# Designing an antibody against the strand and helices of ParE

A tyrosine sits on a short strand near the start of ParE, a bacterial plasmid stabilization protein. With its aromatic ring and nearby acidic residues, it offers an antibody both nonpolar and polar chemistry in a small space. Here a script edits an antibody Fv against this site, and each round is compared with the best so far, the working design. All structures and binding outcomes are inferred by computation, not observed in experiments.

The target: MAYSIEYTDSAIEDIAYFTKYERGLIVTAIETQLTHEPLREVRNRKPMEPNALARWEVRVGKYRIFYDVEVSDRVVLVKAVGWKEHHRLYIRGKEYIL

The starting antibody: VH: EVQLVESGGGLVQPGGSLRLSCAASGFTISGNIMSWVRQAPGKGLEWVSVINSDGSTKYADSVKGRFTISRHNSKNTLYLQMNSLRAEDTAVYYCARYNSLKTVWGQGTTVTVSS VL: DIVMTQSPSFLSASVGDRVTITCRASQGIRILLAWYQQKPGKAPKLLIYAADLLDSGVPSRFSGSGSGTEFTLTISSLQPEDFATYYCQQIYRSPPATFGQGTKLEIK

Numbering runs sequentially along each chain. Antibody residues are marked heavy or light, and the rest belong to ParE.

## The surface around Y7 and V27

Round 1 pairs heavy G26I with heavy L101S. The glycine, in CDR-H1, only grazes A2, while the leucine, in CDR-H3, rests against Y7, I12 and V27. The result is a large predicted loss, and the variant cannot be placed reliably on ParE. A small polar serine probably covers that hydrophobic patch poorly, though the isoleucine may share the blame.

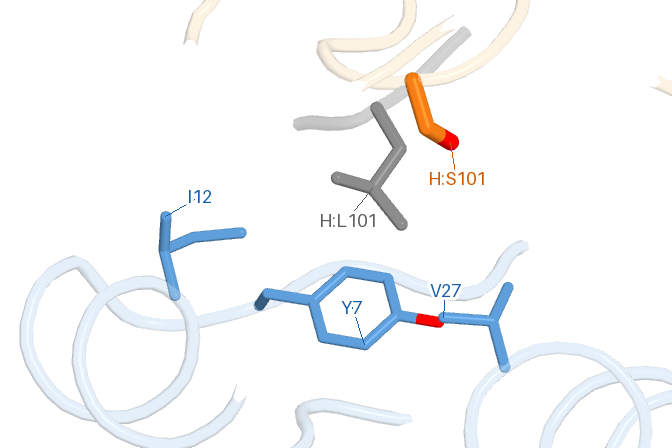
Heavy L101S near Y7, I12 and V27, with the variant laid onto the earlier pose, the old side chain gray, the new one orange and target residues blue. Here and below, any dashes link polar atoms that lie close in one sampled model; the text counts only contacts that most of the models share.

Round 2 makes light L53D in CDR-L2, where the leucine lies along a helix at R23, G24 and V27. The variant comes out far behind in the prediction, with no dependable binding position. Although R23 is positive, pressing a carboxylate against G24 and V27 likely strips away its water without enough compensation.

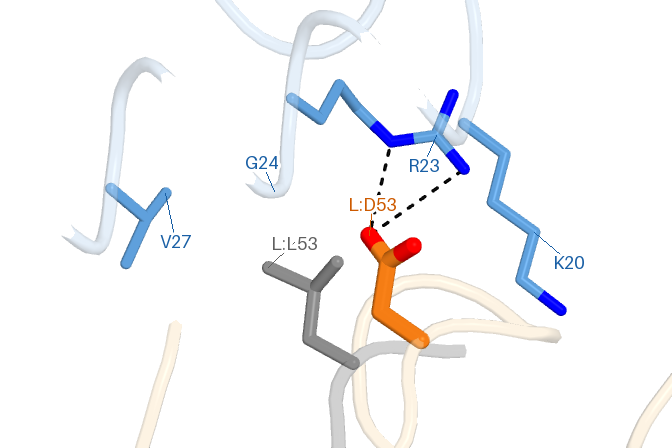
Light L53D beside K20, R23, G24 and V27.

## The heavy chain along the first strand

Round 3 combines heavy Y98E and heavy S100T in CDR-H3. The tyrosine hardly reaches E6. The serine hydrogen-bonds to E6 through both backbone and side chain, bonds to the backbone of Y7 and leans on that residue. This is a predicted gain, and both edits enter the working design.

Threonine keeps those interactions and also reaches I12, plausibly through its extra methyl group. Heavy E98 stays marginal, while heavy N99 gains a hydrogen bond to E6. Neither edit can take sole credit.

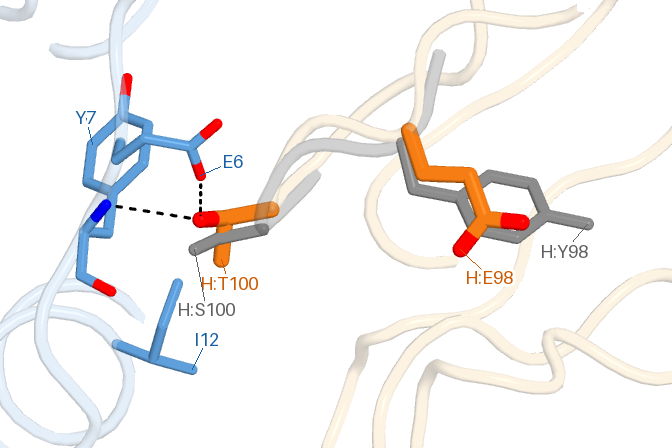
Heavy S100T and heavy Y98E with E6, Y7 and I12.

Round 4 tries heavy R97P at the base of CDR-H3. The arginine, hydrogen-bonded to S4 at the start, only brushes it in the working design. The edit is expected to hurt badly, and the modelled complex becomes uncertain. So faint a contact hardly explains this. More likely proline, with its rigid ring and missing backbone NH, distorts the loop.

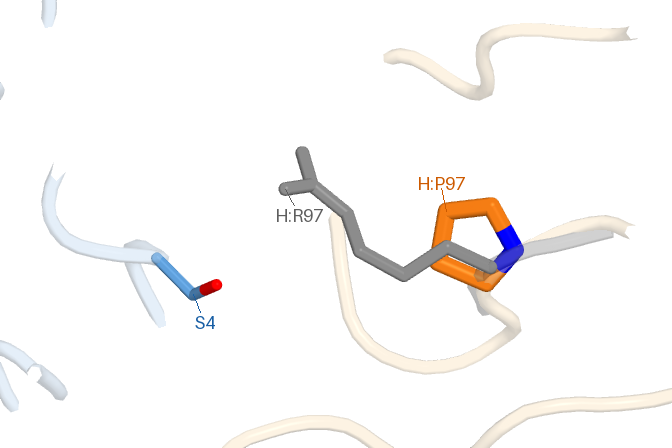
Heavy R97P next to S4.

Round 5 brings heavy G31L and light D52G. The CDR-H1 glycine sits at the fringe of D73 and V75, and the CDR-L2 aspartate lies against K20 and forms a salt bridge with R23. The pair falls far behind in the prediction, leaving no trustworthy placement. Leucine may crowd a tight spot, and glycine gives up the charge that complements R23. Either could be responsible.

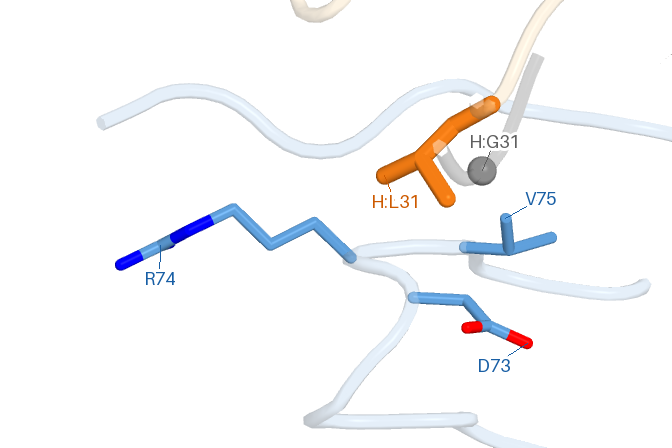
Heavy G31L near D73, R74 and V75.

Round 6 makes heavy N32R and heavy T100S. The CDR-H1 asparagine hydrogen-bonds to S4, and the threonine bonds to E6 and Y7 while touching I12. The variant is expected to be a weaker binder.

Arginine forms a salt bridge with E6 and meets V75, but heavy S100 now only skims I5, and heavy G26 loses a backbone hydrogen bond it has been making with A2. Since serine bonded well in the starting design, the long arginine may be displacing the loops. A new salt bridge can come at the price of existing contacts.

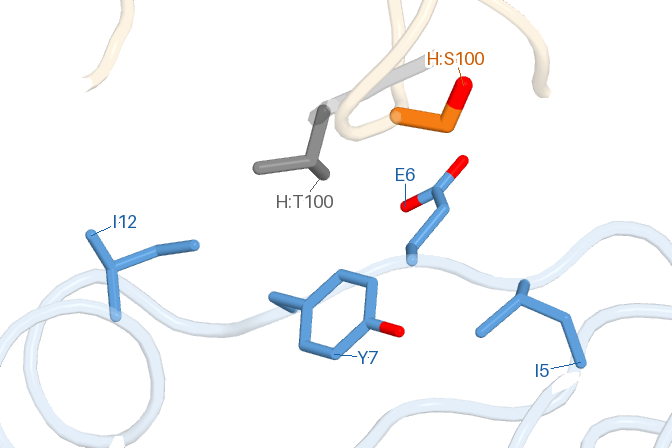
Heavy T100S with I5, E6, Y7 and I12.

## Where the chains meet the helices

Round 7 replaces leucines on both chains with heavy L101R and light L32Q. The first contacts Y7 and V27, and the second, in CDR-L1, contacts I12. A large predicted loss follows, without a credible docked arrangement. Both edits put polar groups on nonpolar surface, which fits the reading of round 1, although heavy L101 is never changed alone.

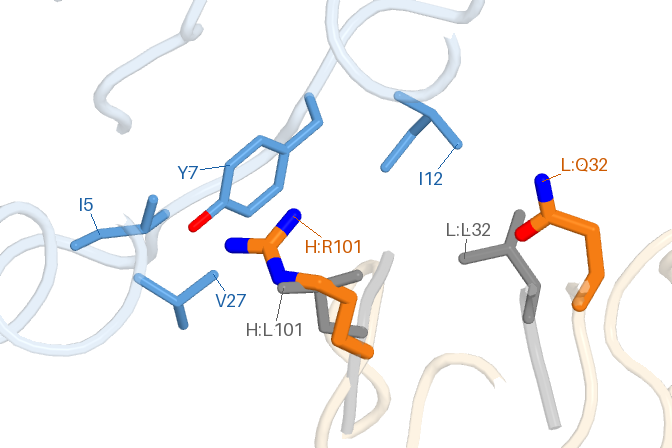
Heavy L101R and light L32Q near I5, Y7, I12 and V27, with the variant laid onto the earlier pose.

Round 8 joins heavy E98D to light D52W. The glutamate is at the margin of E6, and the aspartate contacts K20 and pairs with R23. This variant is expected to be a much weaker binder, and where it would sit is unclear. Tryptophan removes the charge and adds considerable bulk, a plausible cause, but the shorter acid could also unsettle CDR-H3.

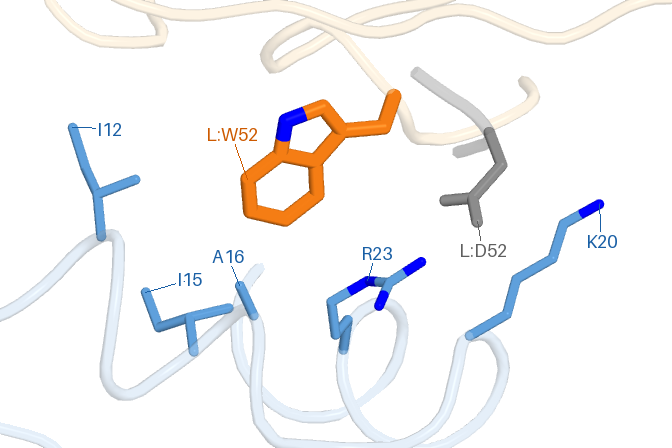
Light D52W among I12, I15, A16, K20 and R23.

## The light chain at E13 and R23

Round 9 tests light R30H in CDR-L1, where the arginine lies against E13 and makes a salt bridge with it. The edit is expected to hurt. Histidine still touches E13 but, being shorter and mostly neutral, forms no salt bridge. Whether that accounts for the outcome is not clear from this variant alone.

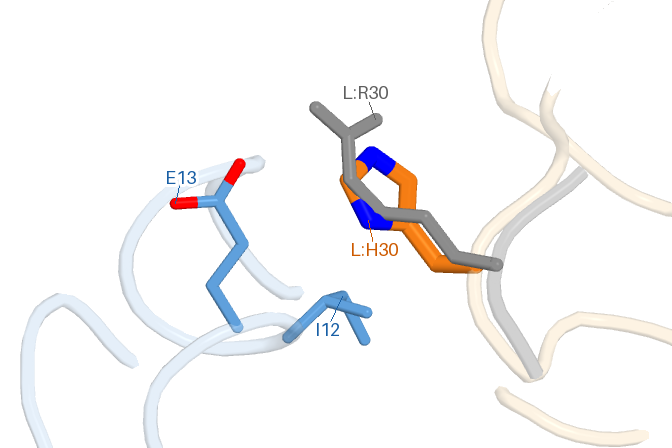
Light R30H beside I12 and E13.

Round 10 takes the same arginine and its E13 salt bridge in another direction, with light R30G. The prediction is about level, and the working design keeps arginine. Glycine makes no lasting contact with ParE, so the salt bridge appears dispensable. Histidine presumably carries a cost of its own, which the contacts do not reveal.

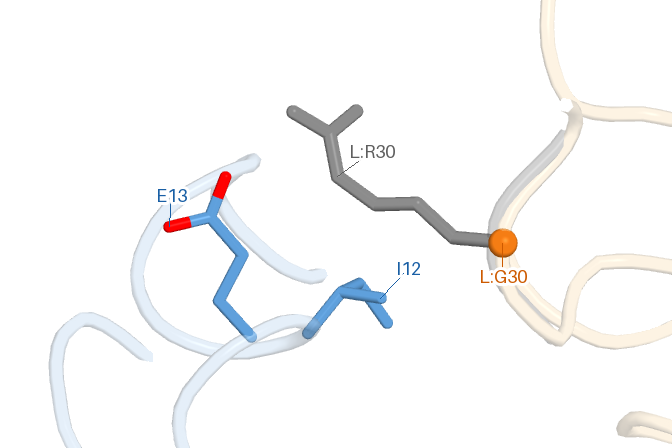
Light R30G beside I12 and E13.

Round 11 makes light D52E, lengthening the acid that meets K20 and R23. Predicted binding is essentially unchanged, so aspartate stays. Glutamate preserves both the K20 contact and the R23 salt bridge. Taken with the paired edits of rounds 5 and 8, this suggests that charge matters more here than exact length.

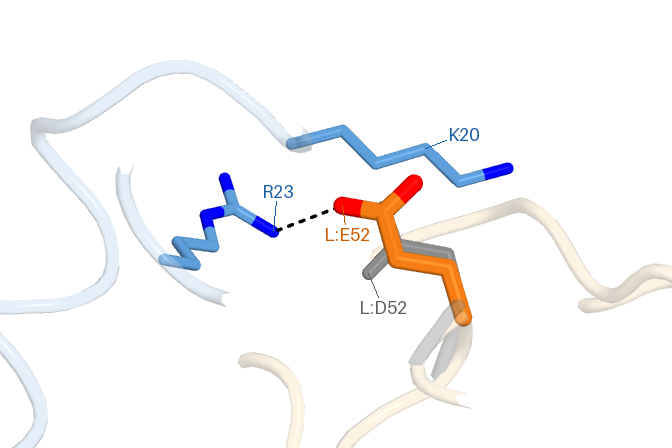
Light D52E with K20 and R23.

## CDR-H1 and the ends of the site

Round 12 introduces heavy G26Y, at the glycine whose backbone hydrogen-bonds to the backbone of A2. It comes out ahead in the prediction and is carried forward. The same bond persists and no new steady contact appears, so the contacts leave the gain unexplained. This position evidently has room for a side chain, which makes heavy L101S the likelier culprit in round 1.

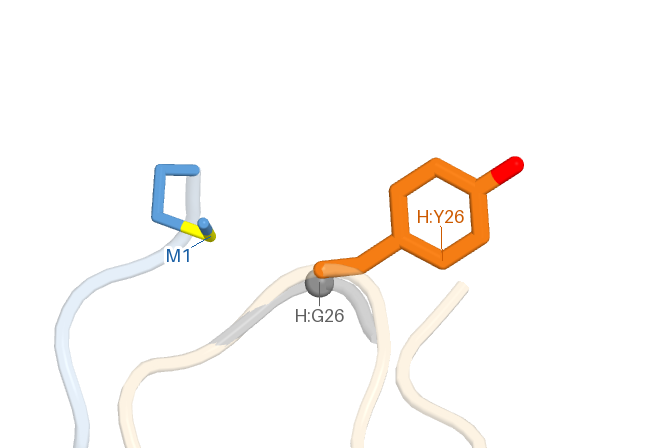
Heavy G26Y near M1.

Round 13 enlarges neighboring rings with heavy Y26W and heavy F27W. The tyrosine holds the backbone bond to A2, and the phenylalanine lightly brushes M1, A2 and S4. The outcome is a predicted loss. The A2 bond survives and heavy W27 still skims M1 and A2, but heavy T100 loses its hydrogen bonds to E6. The added bulk may shift how the heavy chain sits on the strand.

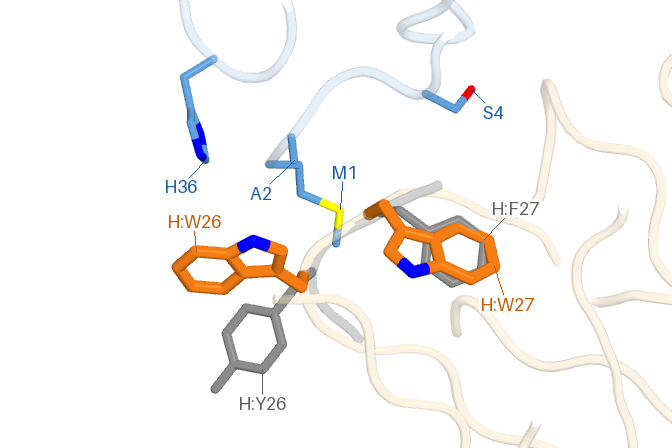
Heavy Y26W and heavy F27W with M1, A2, S4 and H36.

Round 14 couples heavy F27A with light I91K. The phenylalanine has only its glancing contacts with M1, A2 and S4, and the CDR-L3 isoleucine has no consistent partner on ParE. The variant is expected to be a stronger binder and becomes the working design.

Alanine remains at the edge of M1 and A2, lysine makes no steady contact, and heavy R97 loses an S4 hydrogen bond that comes and goes between designs. These contacts do not account for the gain, which could come from either edit.

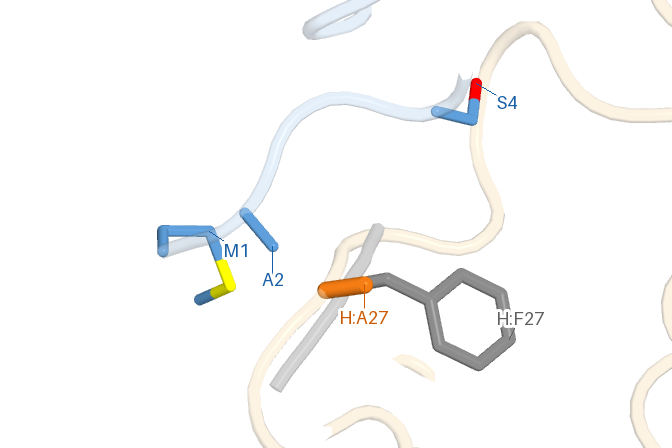
Heavy F27A near M1, A2 and S4.

Round 15 makes heavy G31I and heavy N99Y. The glycine borders D73 and V75, while the CDR-H3 asparagine rests on E6 and hydrogen-bonds to it. The pair comes out far behind in the prediction.

Isoleucine contacts D73 and heavy R97 gains a salt bridge with E6, but tyrosine only grazes S4, I5 and E6. Heavy Y26 loses its bond to A2, and heavy T28 loses one to the backbone of D73. Either larger side chain could be prying the heavy chain out of position.

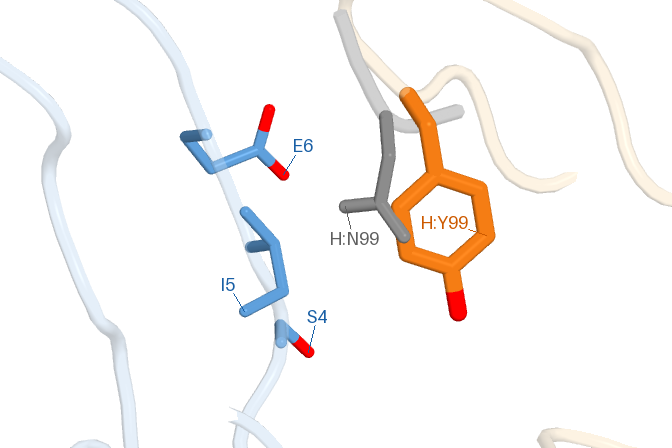
Heavy N99Y along S4, I5 and E6.

## What ParE asks of a binder

The best design overall comes from round 14 and carries heavy G26Y, F27A, Y98E and S100T plus light I91K. It stands far ahead of the start in the prediction, with a confidently modelled interface.

Its sequences: VH: EVQLVESGGGLVQPGGSLRLSCAASYATISGNIMSWVRQAPGKGLEWVSVINSDGSTKYADSVKGRFTISRHNSKNTLYLQMNSLRAEDTAVYYCARENTLKTVWGQGTTVTVSS VL: DIVMTQSPSFLSASVGDRVTITCRASQGIRILLAWYQQKPGKAPKLLIYAADLLDSGVPSRFSGSGSGTEFTLTISSLQPEDFATYYCQQKYRSPPATFGQGTKLEIK

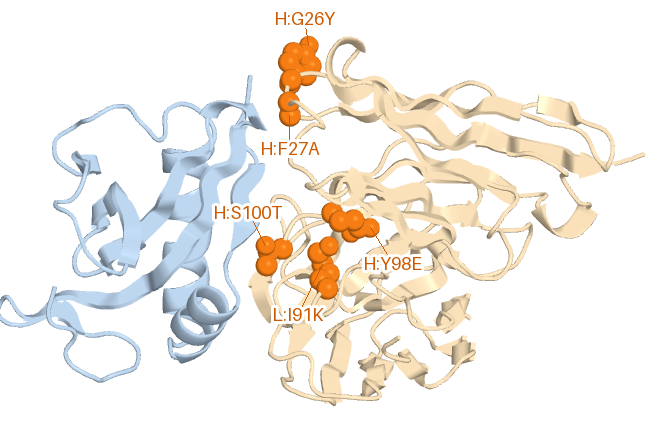
The final complex, with ParE pale blue, the antibody pale orange and side chains that differ from the start as orange spheres.

The predictions favor a hydrophobic center: heavy L101 on Y7 and V27, light L32 on I12, and light L53 along R23, G24 and V27, with light I31 and Y49 extending the cover. Along the strand they favor compact hydrogen-bonding residues, with heavy N32 at S4, heavy N99 at E6 and heavy T100 at E6 and Y7. Heavy T28 and S30 hold D73, and tyrosine is preferred to glycine at heavy 26, whose backbone bonds to A2.

Among the charges, either acid at light 52 suits R23, and heavy K102 pairs with E31 but is never varied. The light R30 salt bridge to E13 looks optional, although histidine is a poor substitute.

The clearest things to avoid, in the predictions, are aspartate at light 53 and proline at heavy 97. Paired edits also caution against polar replacements for the central leucines, losing the acid at light 52, and bulkier side chains at heavy 27, 31, 32 and 99.